The target is ribosomal protein S18 acetylase RimI from Nocardioides.

Target sequence: MIVRRARAADHAAAGAVTLAAYEPFLSGPDDDYAARLADAASRDAEAELWVAVAGEELLGCVTVCPPGSPWREIARDDEGEFRMLAVSPAAQGRGVGRALVEQVLDRFRADGAAAVAMSSLREMTTAHRLYERLGFSRLPERDWHPLPEIDLIAFRREL

Starting minibinder: MTKQELGPILYRAVKASQAGEPLSDEFLEELRAYRDFRDNSTDPAYALYKEETRKYKDVVDDYLA

A model of the two together, with the target as the first chain:
């Protein structure tokens, strides 16, 4: 398994994996957020899309949001941020989520960032346990609702 | 304005509407600033914001009518 920056050829598969991973948490088939999840090309153009691959199989992806990216939500200027961590349902239990988040930490550590912050749907409890095992702690003062029906809880890890 | 500033304003307006409650004059000024940003922002990070909040448009606009 290799974690690397996405290439244009990865975008369709990364969008499909992202949508598949988030589908259980969407409000139905007409959820406007589904289009943003599927649009990996825009994410890679405006932020950094990173992929986990094994041969030609795309196992997962994550959107890395450095300072200046329009994809940032809750990070302070001295913090890194990531969004839309997604693991293919077929690749569960292979350490893909850990590998992607560890790459995010290394990416921002190389920038000299003080920490990495992110917010996650309250319902995504498997992801929360992963973040805790990787040294993230709850940051309740940055919990927020980008829309009234979307309840995001914040996590932060010092680097 | 940022998503961290916009979200709480919209959330509070929607909750008040669901409860059938009026909003204070002070909060109505915040809600006007919210609406102006929603409708007029040219920030690329918020290019989709108006569409993403479309189902709440009437809640906001009715309070400000």
């Amino acid at each position: 398994m290799i974690v690397r920056r996405a290439r244009a050829a990865d975008h369709a598969a990364a969008g499909a994996v992202t949508l598949a991973a988030y589908e259980p948490f969407l409000s139905g088939p007409d959820d406007d957020y589904a289009a943003r999840l599927a649009d990996a090309a825009s994410r890679d153009a405006e932020a950094e899309l990173w992929v986990a691959v094994a041969g030609e199989e795309l196992l997962g992806c994550v959107t890395v949001c450095p300072p200046g990216s329009p994809w940032r939500e809750i990070a302070r200027d001295d913090e890194g941020e990531f969004r839309m961590l997604a693991v293919s349902p077929a690749a569960q239990g292979r350490g893909v989520g850990r590998a992607l988040v560890e790459q995010v930490l290394d990416r921002f550590r190389a920038d000299g960032a003080a920490a990495v912050a992110m917010s996650s749907l309250r319902e995504m409890t498997t992801a929360h346990r992963l973040y805790e095992r990787l040294g993230f702690s709850r940051l309740p003062e940055r919990d927020w609702h980008p829309l009234p029906e979307i309840d995001l809880i914040a996590f932060r890890r010092e680097l | 304005m940022t998503k961290q500033e916009l979200g709480p304003i919209l959330y509070r307006a929607v909750k008040a509407s669901q409860a059938g409650e009026p909003l204070s004059d002070e909060f109505l000024e915040e809600l006007r600033a919210y609406r102006d940003f929603r409708d007029n922002s040219t920030d690329p990070a918020y290019a989709l914001y108006k569409e993403e909040t479309r189902k709440y448009k009437d809640v906001v606009d009715d309070y400000l009518a």

Every gain, loss and neutral effect below is a computational estimate, as is every structure; nothing has been measured.

## Mutant 1: K3R

Binder Lys3, in helix 1, rests against target Trp144, close to the like charges of Arg36 and Arg83. Under K3R, the predicted affinity hardly moves. Arginine keeps the tryptophan contact, suggesting that either long, basic side chain serves. The starting design remains the parent.

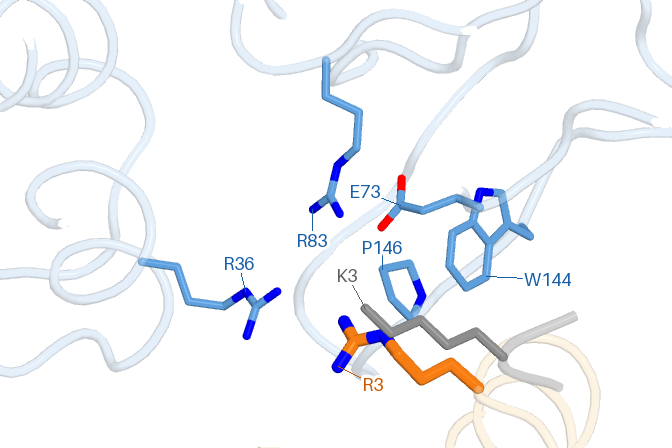
K3R near target Arg36, Arg83 and Trp144, with the old side chain gray, the new one orange and target residues blue. The close-ups each come from a single predicted structure, whose polar contacts are dashed; the description keeps to bonds found in a majority of the models.

## Mutant 2: E52R

Binder Glu52, in helix 3, forms a salt bridge with target Arg36. The computed verdict on E52R is improved binding. Arginine gives up that bridge and lies against target Asp32, Tyr33 and Leu147. Removing a negative charge near Asp32 may be what helps. This mutant becomes the parent.

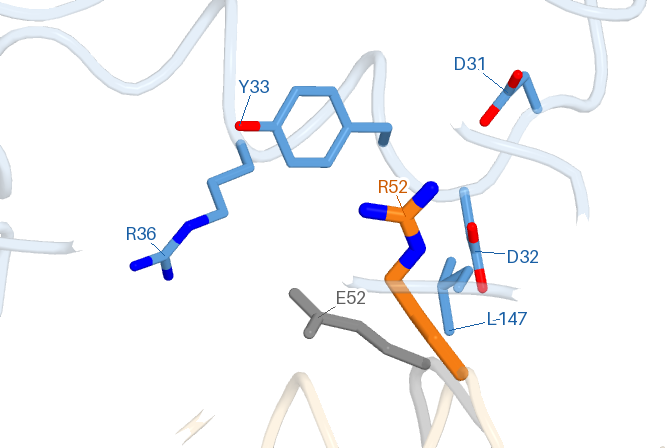
E52R with target Asp32, Tyr33, Arg36 and Leu147.

## Mutant 3: Q4A/L10F/T53D/K55R

In binder helix 1, Gln4 hydrogen-bonds to the backbone of target Glu73, and Leu10 touches target Pro148. In helix 3, Thr53 grazes target Leu147 and Lys55 pairs with target Glu149. Introduced together, Q4A/L10F/T53D/K55R give a predicted affinity that is severely compromised. The binder can no longer be placed reliably, and no single mutation can be blamed. The parent stays.

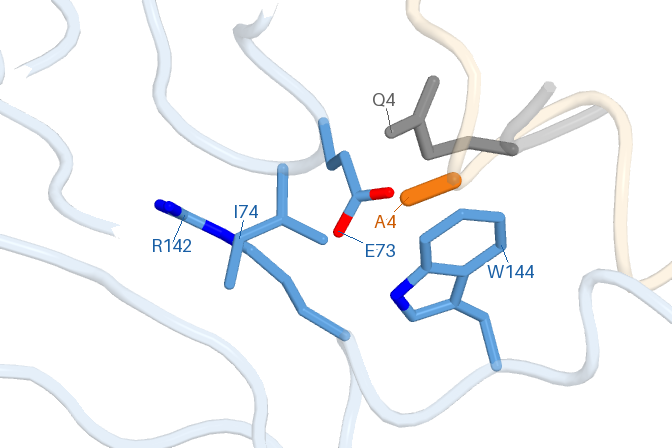
Q4A with target Glu73, Ile74, Arg142 and Trp144.

## Mutant 4: R52I

Binder Arg52 spans target Asp32, Tyr33 and Leu147. For the R52I variant, predicted binding deteriorates. Isoleucine reaches only Leu147, and binder Gln4 loses its hydrogen bond to target Glu73. A short, branched hydrocarbon probably fits poorly in these partly charged surroundings. Arg52 stays.

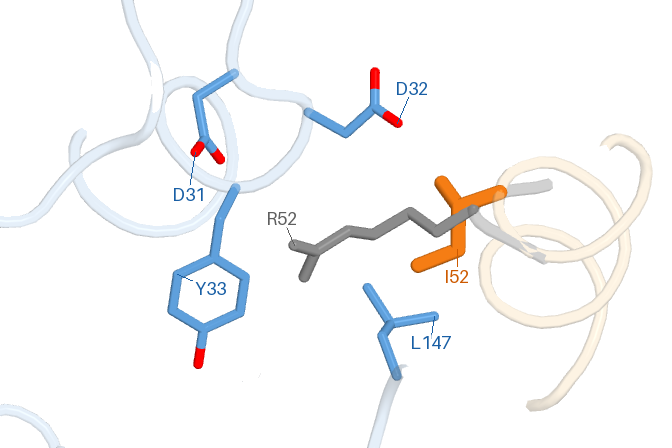
R52I with target Asp32, Tyr33 and Leu147.

## Mutant 5: Y56M

Binder Tyr56, in helix 3, leans on target Pro148 and hydrogen-bonds to Glu149. The computed change in binding for Y56M is a large decrease. No dependable binding mode emerges. Methionine has neither a flat ring to lay against proline nor a hydroxyl to offer glutamate, and either loss could matter. Tyr56 stays.

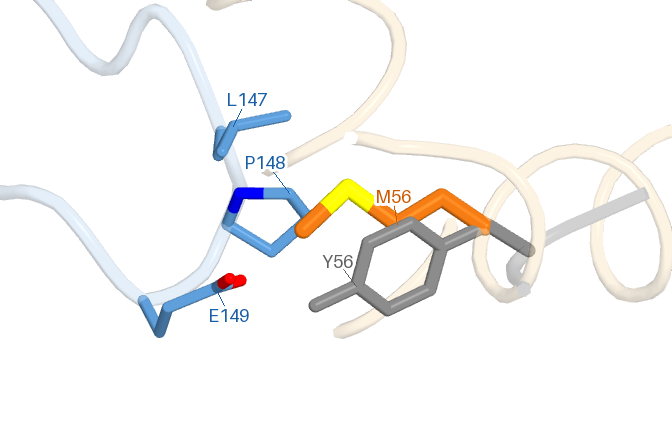
Y56M laid onto the parent's pose, with target Leu147, Pro148 and Glu149.

## Mutant 6: V14Y

Binder Val14, in helix 1, also touches target Pro148. Under V14Y, the predicted affinity moves upward. Tyrosine keeps that contact, and binder Tyr56 now settles against target Glu149. The broad aromatic face probably covers the proline better than valine does. This mutant is the new parent.

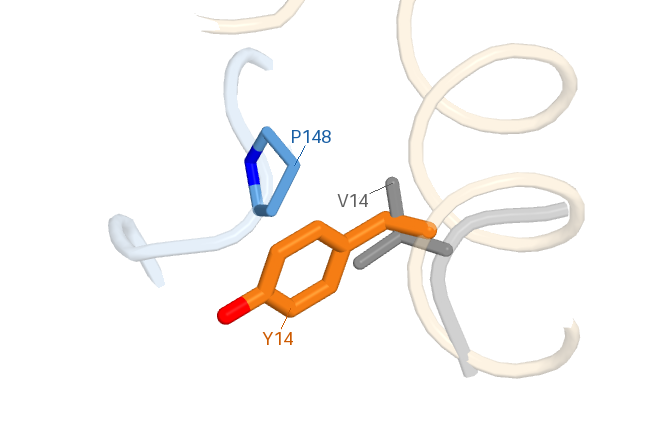
V14Y beside target Pro148.

## Mutant 7: R52E

Binder Arg52 still lies across target Asp32, Tyr33 and Leu147. The modelled verdict on R52E is reduced binding. Glutamate restores the bridge to target Arg36 and touches Leu147, but binder Gln4 lets go of target Glu73. As in mutant 2, arginine is preferred, perhaps because the bridge does not repay having an acid near Asp32. The parent stays.

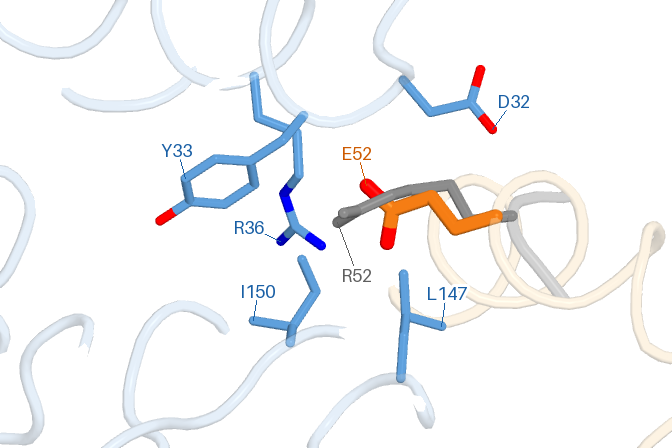
R52E with target Asp32, Tyr33, Arg36 and Leu147.

## Mutant 8: L10I

Binder Leu10 sits against target Pro148. Introduced into the binder, L10I gives a lower predicted affinity. Isoleucine touches the same proline, so the contacts do not explain the drop; its branching near the backbone may suit the helix less well. Leu10 stays.

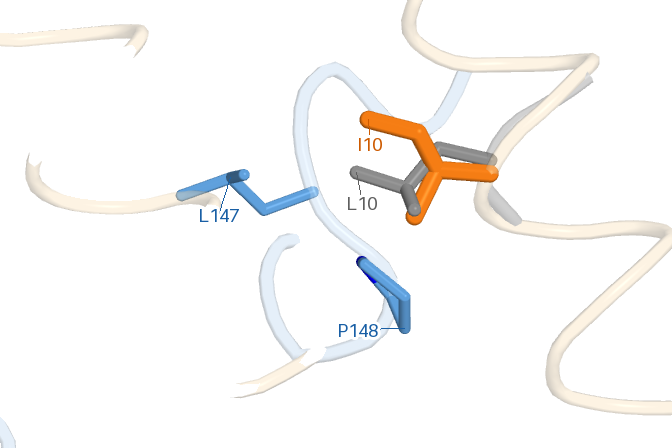
L10I with target Leu147 and Pro148.

## Mutant 9: K55N

Binder Lys55 forms a salt bridge with target Glu149. For the K55N variant, binding is expected to deteriorate sharply. Asparagine makes no lasting contact with the target, while binder Arg52 slips off target Asp32 and binder Tyr56 no longer presses against target Glu149. Length and positive charge both seem useful beside these acids. Lys55 stays.

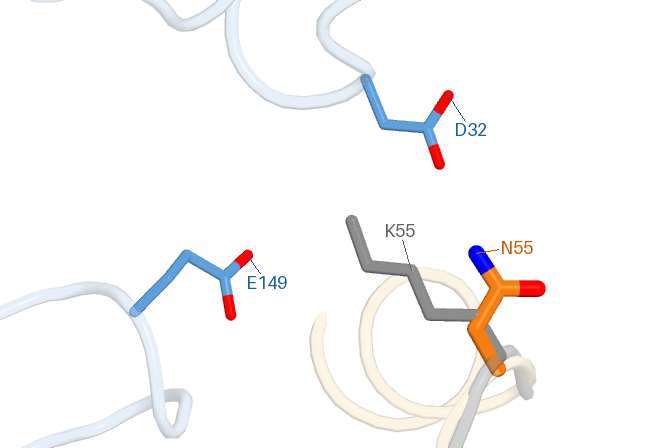
K55N with target Asp32 and Glu149.

## Mutant 10: L48F

Binder Leu48, in helix 3, rests on target Arg36. The predicted change in binding for L48F is negligible. Phenylalanine extends to target Asp32 and Tyr33, and binder Gln4 gains a hydrogen bond to the backbone of target Arg72. There appears to be room for a ring, but more contact brings no evident benefit. The parent keeps Leu48.

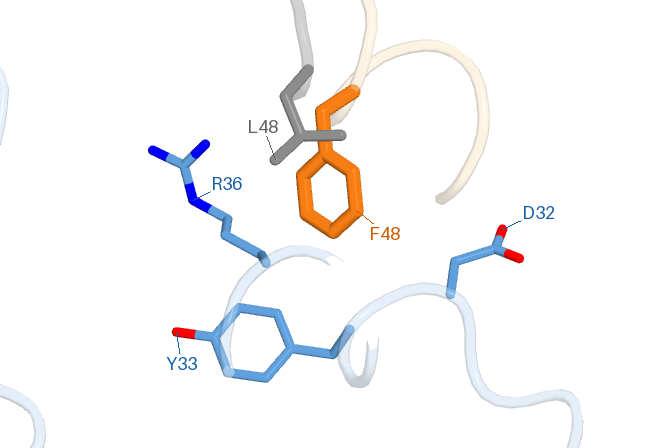
L48F with target Asp32, Tyr33 and Arg36.

## Mutant 11: G7D/Y11N/R52Y/Y56Q

In binder helix 1, Gly7 brushes target His145 and Pro146, and Tyr11 covers target His145 and Pro148. Binder Arg52 meets target Asp32, Tyr33 and Leu147, while binder Tyr56 engages target Pro148 and Glu149. Under G7D/Y11N/R52Y/Y56Q, the predicted affinity falls steeply. The complex has no trustworthy arrangement. Stripping aromatic rings from around Pro148 is a plausible cause, consistent with Y56M, though the effects cannot be separated. The parent stays.

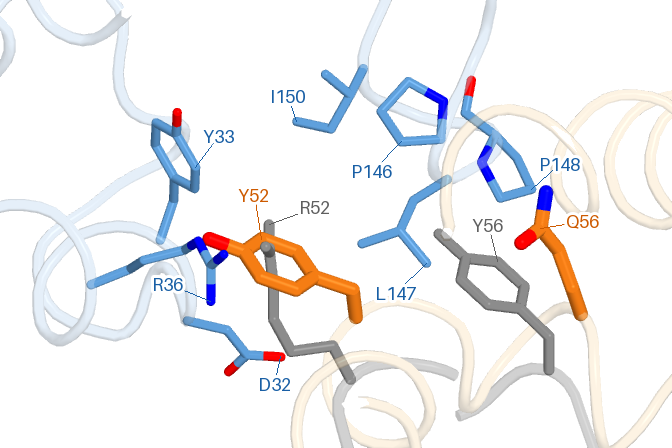
R52Y and Y56Q laid onto the parent's pose, with target Asp32, Tyr33, Leu147 and Pro148.

## Mutant 12: L10V/L48M/Y49F/T53D

Binder Leu10 and Leu48 touch target Pro148 and Arg36, respectively. In binder helix 3, Tyr49 hydrogen-bonds to the backbone of target Pro146, and both Tyr49 and Thr53 contact target Leu147. The computed verdict on L10V/L48M/Y49F/T53D is greatly reduced binding. The binder's placement becomes uncertain. Phenylalanine cannot make the tyrosine's hydrogen bond, and aspartate puts a charge beside a leucine. T53D also appears in mutant 3, but is never tested alone. The parent stays.

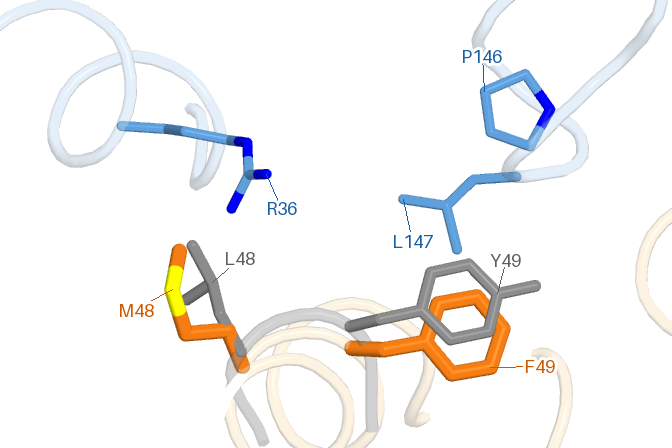
Y49F and L48M laid onto the parent's pose, with target Arg36, Pro146 and Leu147.

## Mutant 13: P8K

Binder Pro8, in helix 1, only skims target His145. Introduced into the binder, P8K leaves the predicted affinity about the same. Lysine reaches lightly toward target Glu141 and Asp143, and the binder shifts. Its Lys3 trades a salt bridge with target Glu73 for hydrogen bonds to the backbone of Pro70 and Arg72. Gains and losses may cancel. The parent stays.

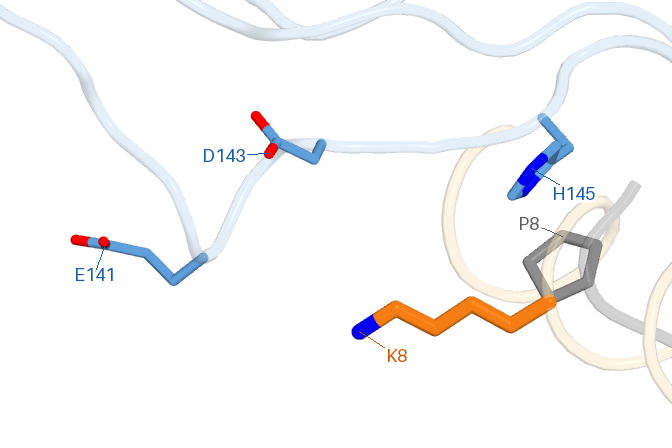
P8K with target Glu141, Asp143 and His145.

## Mutant 14: T53A

Binder Thr53 sits against target Leu147. For the T53A variant, predicted binding improves. Alanine makes only glancing contact with the leucine. A small, nonpolar, helix-favoring residue may leave it more room and avoid burying a hydroxyl. This mutant becomes the parent.

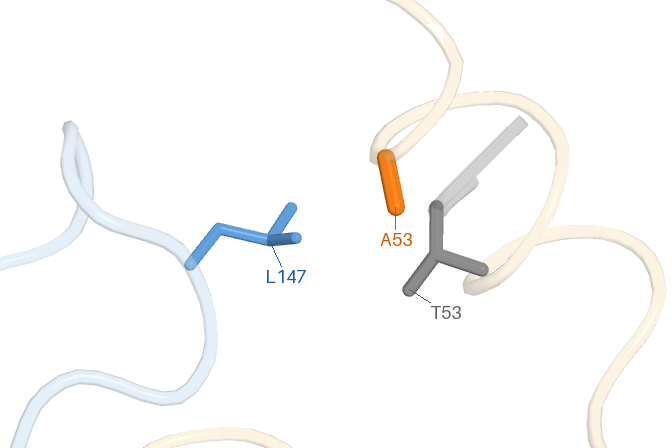
T53A beside target Leu147.

## Mutant 15: P8S

Binder Pro8 lies just within reach of target His145. The computed change in binding for P8S is an increase. Serine touches the histidine just as lightly. Binder Lys3 leaves target Glu73 for the backbone of Pro70 and Arg72, and binder Gln4 moves to target Ile74. P8K causes similar changes without a gain, so neither these contacts nor the removal of a helix proline fully explains the result. Ser8 is carried forward.

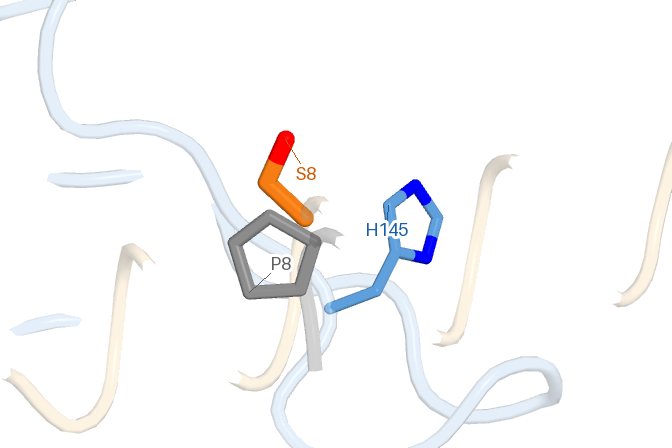
P8S beside target His145.

## Mutant 16: R52Q

Binder Arg52 now forms a salt bridge with target Asp32 and still touches Tyr33 and Leu147. Under R52Q, the predicted affinity barely changes. Glutamine lies against target Arg36 and Leu147. Positive charge therefore seems dispensable in this parent, and a long, neutral, polar side chain appears sufficient. Arg52 stays.

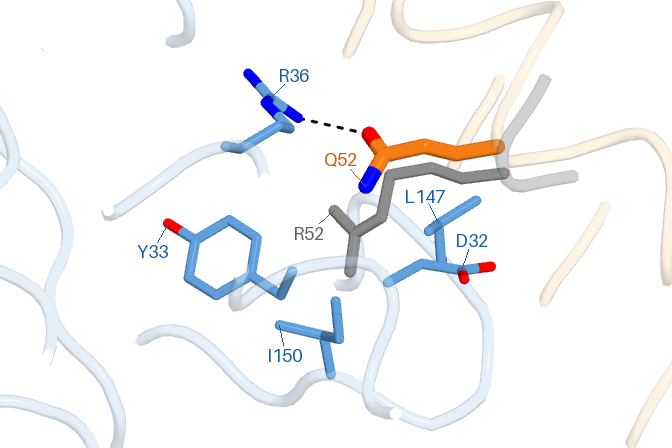
R52Q with target Asp32, Tyr33, Arg36 and Leu147.

## Mutant 17: R38M/A45E/R52E/D62A

Binder Arg38, in helix 2, and Asp62, in helix 3, have no persistent target partners. Binder Ala45, in helix 3, touches target Pro70, and binder Arg52 bridges to target Asp32. The modelled verdict on R38M/A45E/R52E/D62A is improved binding.

Binder Met38 and Ala62 stay clear of the target, while Glu45 skims target Gly68, Ser69, Pro70 and Arg72. Binder Glu52 pairs with target Arg36 and touches Leu147. Elsewhere, binder Leu48 gains contact with target Pro70 and Trp71, and binder Gln4 with target Arg142. R52E alone is unfavorable in an earlier parent, so its effect may depend on context, or the other mutations may outweigh it. None can be credited individually, and all are carried forward.

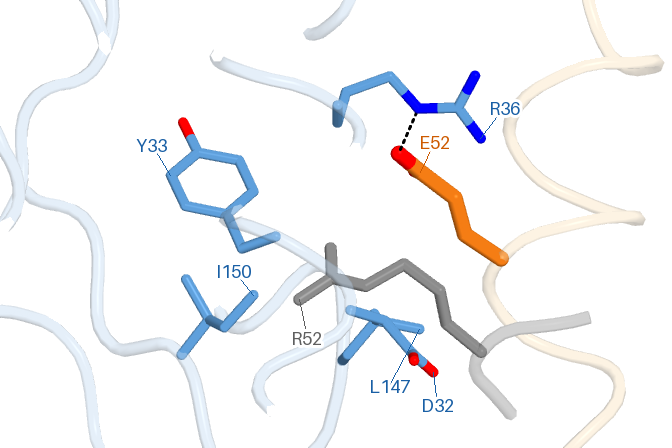
R52E with target Asp32, Tyr33, Arg36 and Leu147.

## The resulting design

Mutant 17 is the best overall, with a confidently modelled interface and predicted binding far better than that of the start. It carries P8S/V14Y/R38M/A45E/T53A/D62A, with position 52 back at its original glutamate.

Final sequence: MTKQELGSILYRAYKASQAGEPLSDEFLEELRAYRDFMDNSTDPEYALYKEEARKYKDVVDAYLA

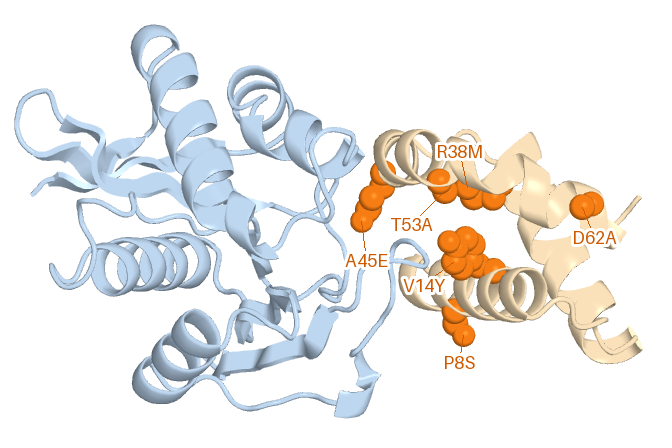
The final complex, with the target pale blue, the binder pale orange and side chains that differ from the start as orange spheres.

## What the predictions favor

The predictions favor aromatic and nonpolar cover for the target loop from His145 to Glu149. Binder Leu10, Tyr11, Tyr14 and Tyr56 surround target Pro148. Binder Tyr14 and Tyr56 also hydrogen-bond to target Glu149, and binder Tyr49 to the backbone of target Pro146. At binder position 53, beside target Leu147, alanine is preferred to threonine.

Around target Asp32 and Arg36, the models favor long side chains with complementary charges. In the final design, binder Lys55 pairs with Asp32, and binder Glu51 and Glu52 with Arg36. Position 52 depends on context: arginine beats glutamate as a single change, and glutamine matches arginine. Position 48 accepts leucine or phenylalanine.

Near the binder's N-terminus, Lys3 and Gln4 lie against target Trp144 and hydrogen-bond to the target backbone. Position 3 also tolerates arginine, and position 8 does best with serine.

The changes to avoid are methionine at binder position 56, asparagine at 55, and isoleucine at 10 or 52. Aspartate at 53 and the loss of Tyr11 or Tyr49 are suspect, but the evidence against them comes only from combined mutations.